# Editing an antibody Fv against a Pseudomonas DUF1987 protein

Our target is a DUF1987 domain-containing protein from an unclassified Pseudomonas: MENFYIEATATSPEVDFRFDQNLLAMKGESYPENAAAFYAPIVQQLREYLGSREDAQITANIALAYFNSSSTKMLFSIFDALDQAAQMGNRVEVNWYHDEEDETIFEFGEELKADFTAIIFNDHAIAS

Our starting Fv has heavy (H:) and light (L:) chains, each numbered sequentially: VH: EVQLVESGGGLVQPGGSLRLSCAASGFTLSDYAMHWVRQAPGQGLEWVAYINLGESITSYADSVKGRFTISADTSKNTAYLQMNSLRAEDTAVYYCARDLYSTHVPAGFDHMGYWGQGTLVTVSS VL: DIQMTQSPSSLSASVGDRVTITCRASQSIIKALAWYQQKPGKAPKLLIYSASKLQSGVPSRFSGSRSGTDFTLTISSLQPEDFATYYCQQDGLETFTYTFGQGTKVEIK

A model of the two together, with the target as the first chain:
Amino acid sequence: MENFYIEATATSPEVDFRFDQNLLAMKGESYPENAAAFYAPIVQQLREYLGSREDAQITANIALAYFNSSSTKMLFSIFDALDQAAQMGNRVEVNWYHDEEDETIFEFGEELKADFTAIIFNDHAIAS
Amino acid sequence: EVQLVESGGGLVQPGGSLRLSCAASGFTLSDYAMHWVRQAPGQGLEWVAYINLGESITSYADSVKGRFTISADTSKNTAYLQMNSLRAEDTAVYYCARDLYSTHVPAGFDHMGYWGQGTLVTVSS
Amino acid sequence: DIQMTQSPSSLSASVGDRVTITCRASQSIIKALAWYQQKPGKAPKLLIYSASKLQSGVPSRFSGSRSGTDFTLTISSLQPEDFATYYCQQDGLETFTYTFGQGTKVEIK
């Protein structure tokens, strides 16, 4: 599969999926006008990549400074795909970055950790 | 207090049009996602349409795509359902409903926490 | 669209009985499922959201659970006010589509 890249905008994150390195990244803020249209190719590429891997070591770095309710739905779908890949025998490590003072993003990360138990979930509080 | 009041129901002939209104009070319409849900006489619930005005997202059940349009007017704090090319099977009580949580928070599942009392639409020749 | 298969379509029970209603999703919906109660001539009322969270003001005899794509509503000890029709409803996540189960009518035995 070819690597997959979307440049950040003011309302949507950078997406940098380096499939040849098993390295997945999302960074920025997420409140795109049409979350379904923005995330559809992302989720499709992610599911295809993860379905083609076994015994892989996969790292996902997620650094979203803000995200709205529609983006939250997409994050649940992304984490479900990562968790299913982990259940199929891959080692899937997810690094969750947030401002140390942002309780909302931290608490959402704790919900993801509780719901998706096959992945290795690492919380990273970043000093402002 | 959150309140939703539907209006605009009535008797209409097949092929006709009708616009339903959902007047909202106790909250700002653009902060929440809204639904229309219908129930034909003696039947179960059928989701019809969704609007998230703040995020510019709309979606429709396959049974109404191309015939129904959901919209909102923030100055009137009112959501609408424009129903065109009406058919007998569109006969139902139409409810509007609001999600439990604001669209501004990362709470990603839509749960219809507040409902109006419904307005009856009868499509009959 | 995701299909929700709700069972049974109706049941008869006595006050004090334990009642179980199930919904099966045709594909993964994670925990994106709600349960509603509806009495004749009334709007539906939200009971359970996110598969297992109890809505404010709902009695603790109601509970929800999930096992994969199978979801269960349980009434631990049926009360006279619990005779109603119950619906599950899924959130389609990235598709922003929603589907109700066909309903389960709970009747007096």

Every structure and binding effect here is computed, not measured, and may be mistaken.

1. For the mutant with L:Ile30 to Glu and L:Leu93 to Pro, we'd expect weaker binding than the parent's. L:Ile30 rests against target Phe76, Asp80 and Phe116. Glutamate loses Phe76 and brings a negative charge close to Asp80, so repulsion and poorer packing are likely costs. Position L:93 only grazes the target either way. We keep the starting design.

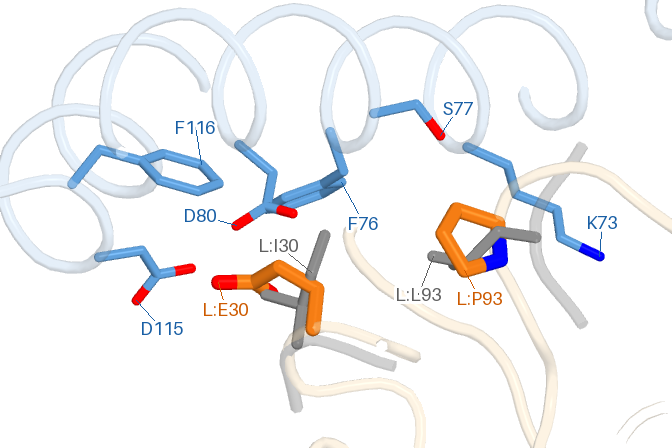
L:Ile30 to Glu and L:Leu93 to Pro near target Lys73, Phe76, Asp80 and Phe116, with old side chains gray, new ones orange and target residues blue. These views use one predicted model apiece and draw its polar contacts as dashes; some don't hold up in repeat predictions, and the text doesn't count them.

2. With H:Ser102 to Ala and H:Asp110 to Ser, the predicted hold is about as firm as the parent's. Position H:102 stays at the margin of target Ser69. H:Asp110 gives up its salt bridge to target Lys73, but L:Asp91 still pairs with that lysine and now presses against it, which may compensate. The parent stays.

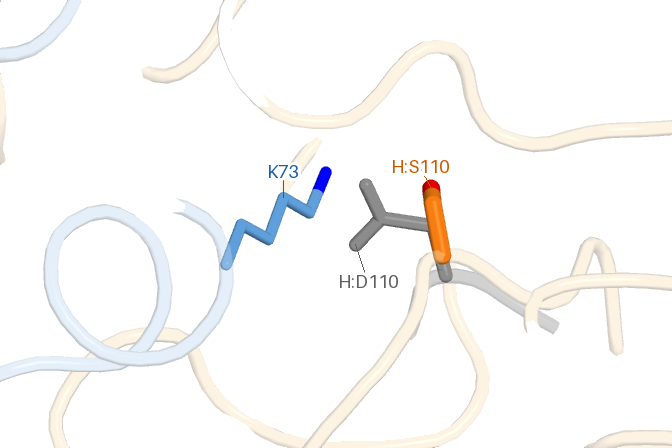
H:Asp110 to Ser beside target Lys73.

3. With H:Glu55 to Pro and L:Lys31 to His, predicted binding weakens. Proline touches target Glu33 and Ser70 but cannot reproduce the glutamate's hydrogen bonds to Asn68, Ser69 and Ser70. Histidine, mostly uncharged, offers a hydrogen bond to target Asp115 where lysine forms salt bridges with both Glu111 and Asp115. Either loss could matter, and we keep neither edit.

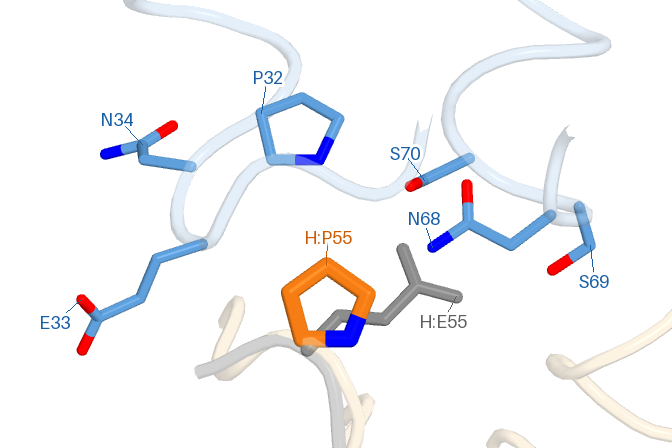
H:Glu55 to Pro near target Glu33, Asn68, Ser69 and Ser70.

4. The mutant bearing H:Asn52 to Arg and H:Pro106 to Ser is predicted to engage the target more tightly than the parent. Where asparagine hardly reaches, the longer arginine hydrogen-bonds to target Ser69 and lies against Ser70. Serine trades proline's packing with target Thr104 and Phe108 for a hydrogen bond to the Phe67 backbone. We cannot divide the credit, and both edits go forward.

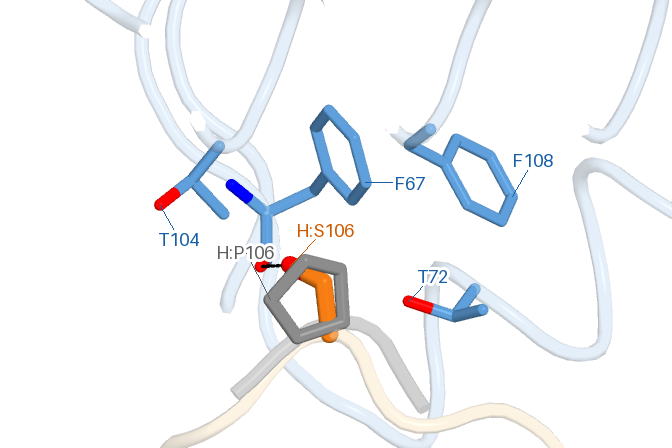
H:Pro106 to Ser among target Phe67, Thr72, Thr104 and Phe108.

5. For H:Arg52 to Glu, H:Glu55 to Leu and L:Phe96 to Leu, we'd expect far weaker binding. The heavy-chain edits remove hydrogen bonds to target Asn68, Ser69 and Ser70, although H:Leu55 finds target Tyr31. The smaller L:Leu96 loses the ring's packing against target Ala35, Ala36, Ser70 and Met74. Polar and nonpolar anchors seem to go together, and we keep the parent.

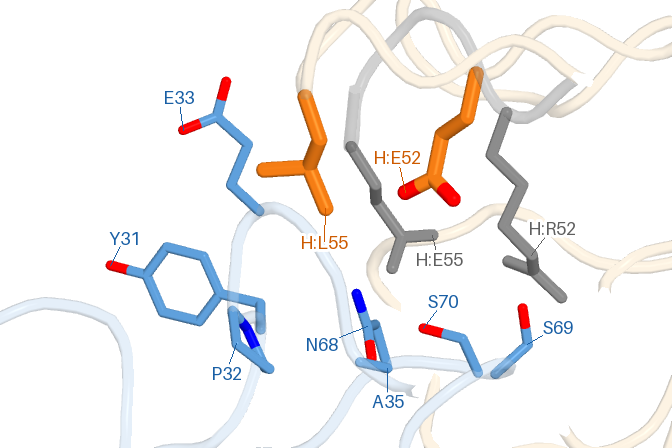
H:Glu55 to Leu and H:Arg52 to Glu near target Tyr31, Asn68, Ser69 and Ser70.

6. Judged against the parent, the mutant with H:Ala107 to Tyr and L:Ser28 to Arg has a firmer predicted hold. Arginine turns a hydrogen bond with target Asp80 into a salt bridge and reaches Gln84. Tyrosine only brushes the target, though the neighboring H:Gly108 backbone gains a hydrogen bond to target Lys73. Charge pairing is a plausible explanation, and we carry both edits forward.

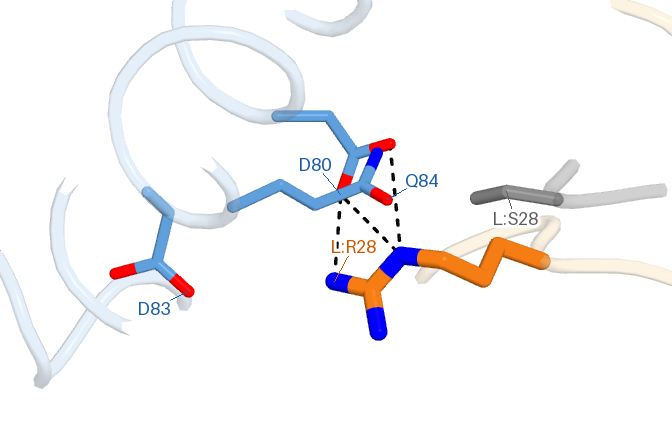
L:Ser28 to Arg beside target Asp80, Asp83 and Gln84.

7. With H:Ser106 back to Pro, H:Tyr107 back to Ala and L:Gly92 to Asp, modelled binding improves. Proline gives up the hydrogen bond to target Phe67 but still rests on it, and regains Thr104. H:Ala107 remains peripheral, and L:92 makes no consistent contact before or after. Elsewhere, H:Ser56 gains hydrogen bonds and packing with target Glu33, a shift the edited residues' contacts don't explain. This mutant becomes the parent.

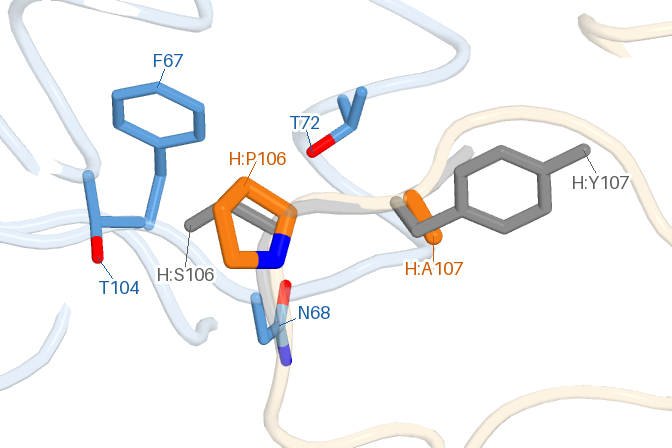
H:Ser106 to Pro and H:Tyr107 to Ala near target Phe67, Asn68, Thr72 and Thr104.

8. The mutant bearing H:Asp110 to Leu, L:Lys31 to Leu and L:Asp91 to Gln is predicted to bind far less tightly. In the parent, both aspartates pair with target Lys73, and L:Lys31 pairs with target Glu111 and Asp115. Neutralizing them all probably costs too much attraction, but the mutant cannot be placed reliably, so its contacts are unknown. We drop these edits.

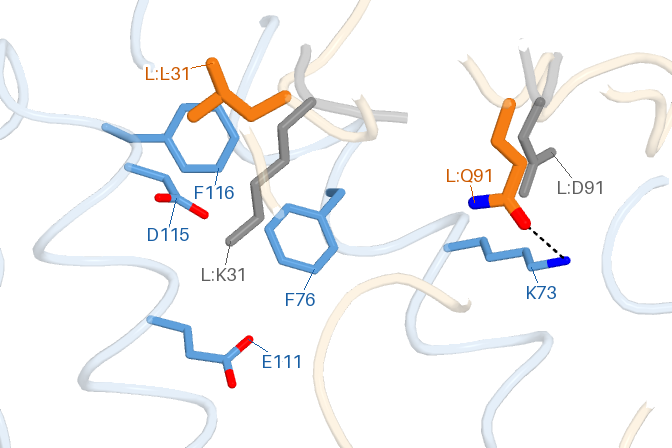
L:Lys31 to Leu and L:Asp91 to Gln with target Lys73, Phe76, Glu111 and Asp115.

9. For H:Ser56 to Gly and H:Ile57 to Thr, we'd expect weaker binding than the parent's. Serine's hydrogen bonds to target Glu33 and Asn34 disappear, as does isoleucine's packing against Asn34. Threonine bonds to the Glu33 backbone, apparently too little in exchange, and glycine may loosen the binder's loop. The parent stands.

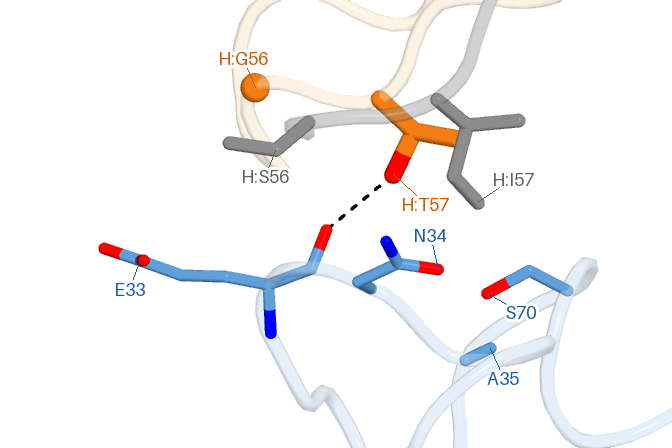
H:Ile57 to Thr and H:Ser56 to Gly near target Glu33, Asn34, Ala35 and Ser70.

10. With H:Ser56 to Asp, L:Asp91 to Ser and L:Phe96 to Leu, the computed hold is far looser. No trustworthy pose emerges, so we reason from the parent. The edits would put an acid beside target Glu33, remove a salt bridge to Lys73, and take away the ring that covers Ala36, Ser70, Lys73 and Met74. None goes forward.

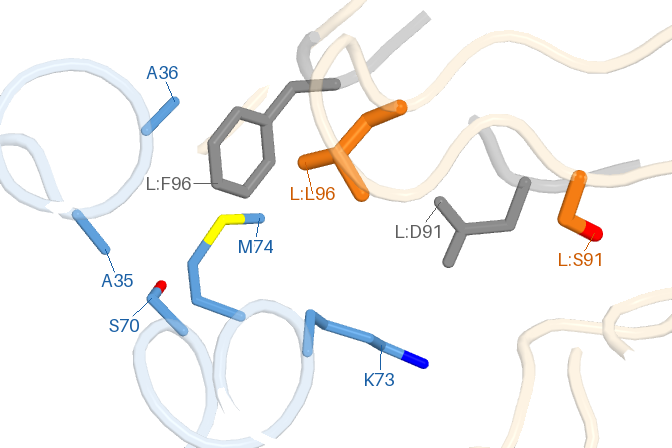
L:Phe96 to Leu and L:Asp91 to Ser with target Ala36, Ser70, Lys73 and Met74.

11. With H:Arg52 to Gln, H:Ser102 to Ile and H:His104 to Leu, predicted binding weakens sharply. Glutamine loses arginine's grip on target Ser69 and Ser70, H:104 loses a backbone hydrogen bond to target Tyr66, and H:102 stays marginal. H:Ser56 also lets go of target Glu33, so the damage may spread beyond the edited sites. We keep the parent.

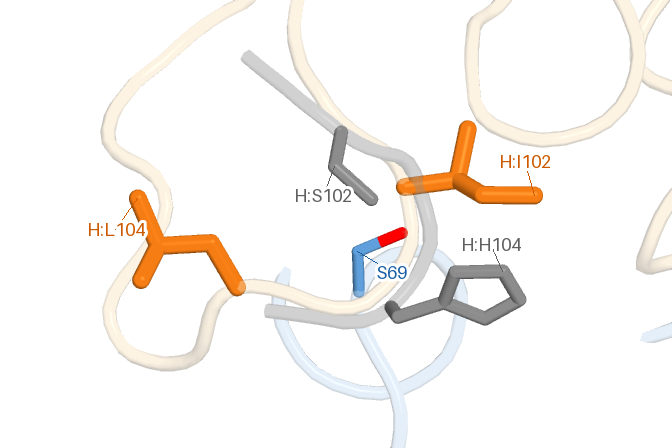
H:His104 to Leu and H:Ser102 to Ile near target Ser69, with the parent overlaid on the mutant's pose.

12. The mutant bearing H:Arg52 to Gln, L:Arg28 to Tyr and L:Tyr98 to Asp is expected to engage far less tightly. Glutamine again misses the hydrogen bond to target Ser69. L:Tyr28 leans on target Asp80 without the salt bridge or the Gln84 contacts. L:Asp98 loses tyrosine's hydrogen bond to target Lys73; its charge is suitable, but it is probably too short. We discard all three.

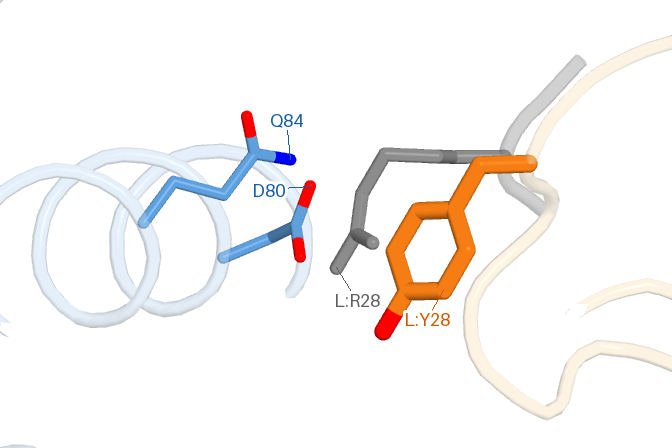
L:Arg28 to Tyr beside target Asp80 and Gln84.

13. For H:Ile57 to Asn and L:Glu94 to Leu, we'd expect weaker binding. Leucine settles against target Val43 and Met74 but forfeits the salt bridge to Arg47 and the hydrogen bond to Ser77. Asparagine loses the packing with target Asn34, and neighboring H:Ser56 loses its backbone hydrogen bonds. The added nonpolar contact apparently cannot cover these losses, and the parent stays.

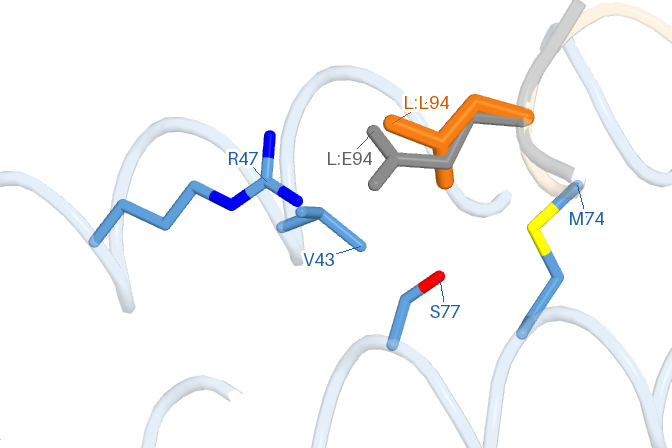
L:Glu94 to Leu among target Val43, Arg47, Met74 and Ser77.

14. Judged against the parent, the mutant with H:Arg52 to Leu and L:Asp91 to Glu has a looser predicted hold. Glutamate preserves the salt bridge to target Lys73. Leucine's side chain cannot hydrogen-bond to target Ser69, and H:Ser56 parts from target Glu33. That points toward the heavy-chain edit without isolating it. We keep neither.

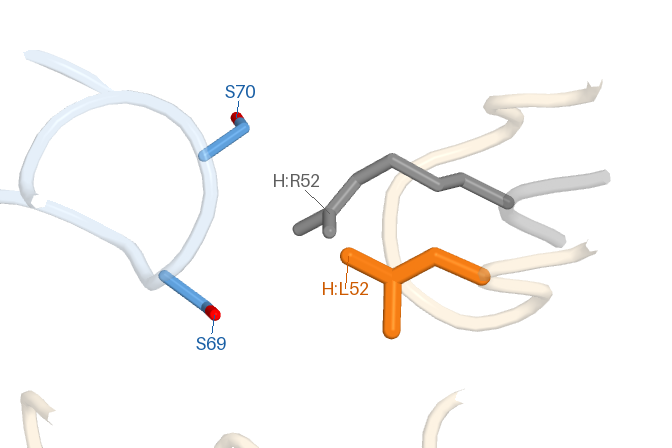
H:Arg52 to Leu beside target Ser69 and Ser70.

15. With H:Arg52 to Leu and H:Ile57 to Leu, modelled binding weakens greatly. H:Leu52 has no lasting contact, H:Leu57 leaves target Asn34, and H:Ser56 again loses target Glu33. H:Glu55 gains contacts with target Asn68 and Ser69, seemingly to little avail. The drop exceeds the previous mutant's, suggesting that side-chain shape at H:57 also matters. The parent is unchanged.

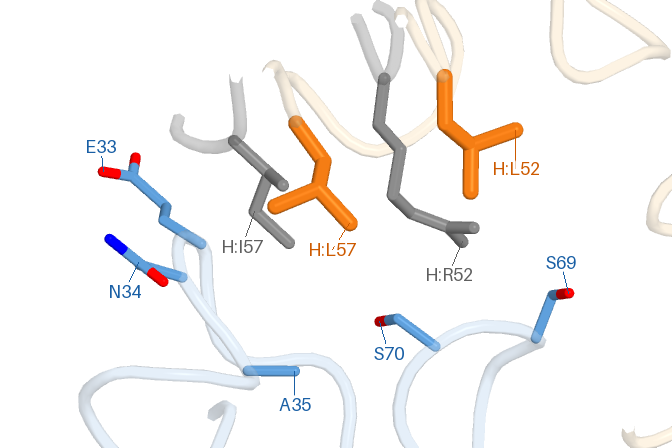
H:Ile57 to Leu and H:Arg52 to Leu near target Glu33, Asn34, Ser69 and Ser70.

16. The mutant bearing H:Ser56 to Thr and H:Ala107 to Tyr is predicted to bind far less tightly. Threonine keeps a hydroxyl yet loses the hydrogen bonds to target Glu33 and Asn34. Tyrosine now lies against target Thr72 and Phe108, while H:Thr103 loses its backbone bonds to target Ser69. The same tyrosine appears in the improved mutant 6, so threonine's extra methyl or the changed surroundings may be responsible. We keep the parent.

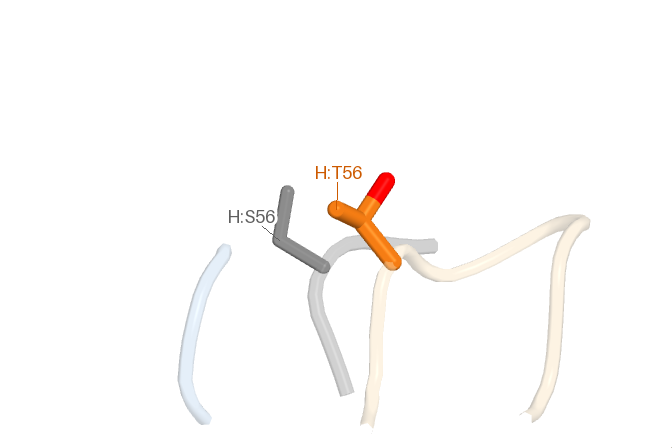
H:Ser56 to Thr, with the parent overlaid on the mutant's pose and no target residue near enough to draw.

Our best design is mutant 7, predicted to bind far more strongly than the start. Its net edits are H:Asn52 to Arg, L:Ser28 to Arg and L:Gly92 to Asp: VH: EVQLVESGGGLVQPGGSLRLSCAASGFTLSDYAMHWVRQAPGQGLEWVAYIRLGESITSYADSVKGRFTISADTSKNTAYLQMNSLRAEDTAVYYCARDLYSTHVPAGFDHMGYWGQGTLVTVSS VL: DIQMTQSPSSLSASVGDRVTITCRASQRIIKALAWYQQKPGKAPKLLIYSASKLQSGVPSRFSGSRSGTDFTLTISSLQPEDFATYYCQQDDLETFTYTFGQGTKVEIK

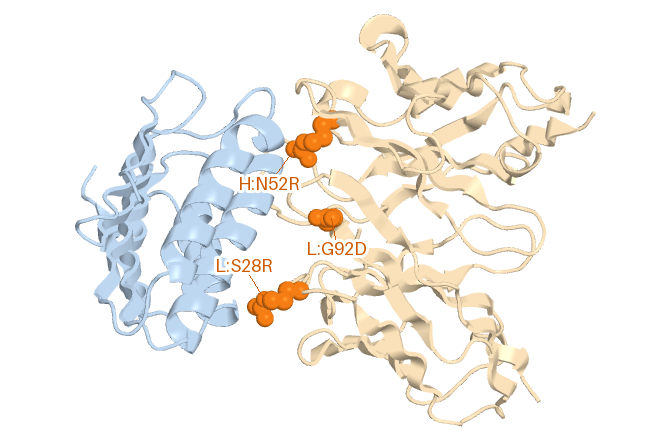
The final complex, with the target pale blue, the binder pale orange and side chains that differ from the start as orange spheres.

So what does this target want? Every mutant combines edits, so preferences at single positions are inferences. The predictions favor matched charges: L:Arg28 facing target Asp80, L:Lys31 facing Glu111 and Asp115, and L:Glu94 facing Arg47. Around target Lys73, they favor an acid at L:91 and the long reach of L:Tyr98, while H:Asp110 looks more dispensable.

Along target Ser69 and Ser70, they favor hydrogen bonding from H:Arg52, H:Glu55 and the CDR-H3 backbone. Beside target Glu33 and Asn34, they favor a small serine at H:56 and a branched isoleucine at H:57. Nonpolar packing completes the interface, with L:Ile30 and H:Phe109 on target Phe76, H:Pro106 on Phe67, and L:Phe96 on Ala36 and Met74.

The predictions argue against placing an acid beside target Asp80, neutralizing several salt bridges together, shrinking L:Phe96 or replacing H:Arg52. Even conservative swaps at H:56 and H:57 accompany large predicted losses.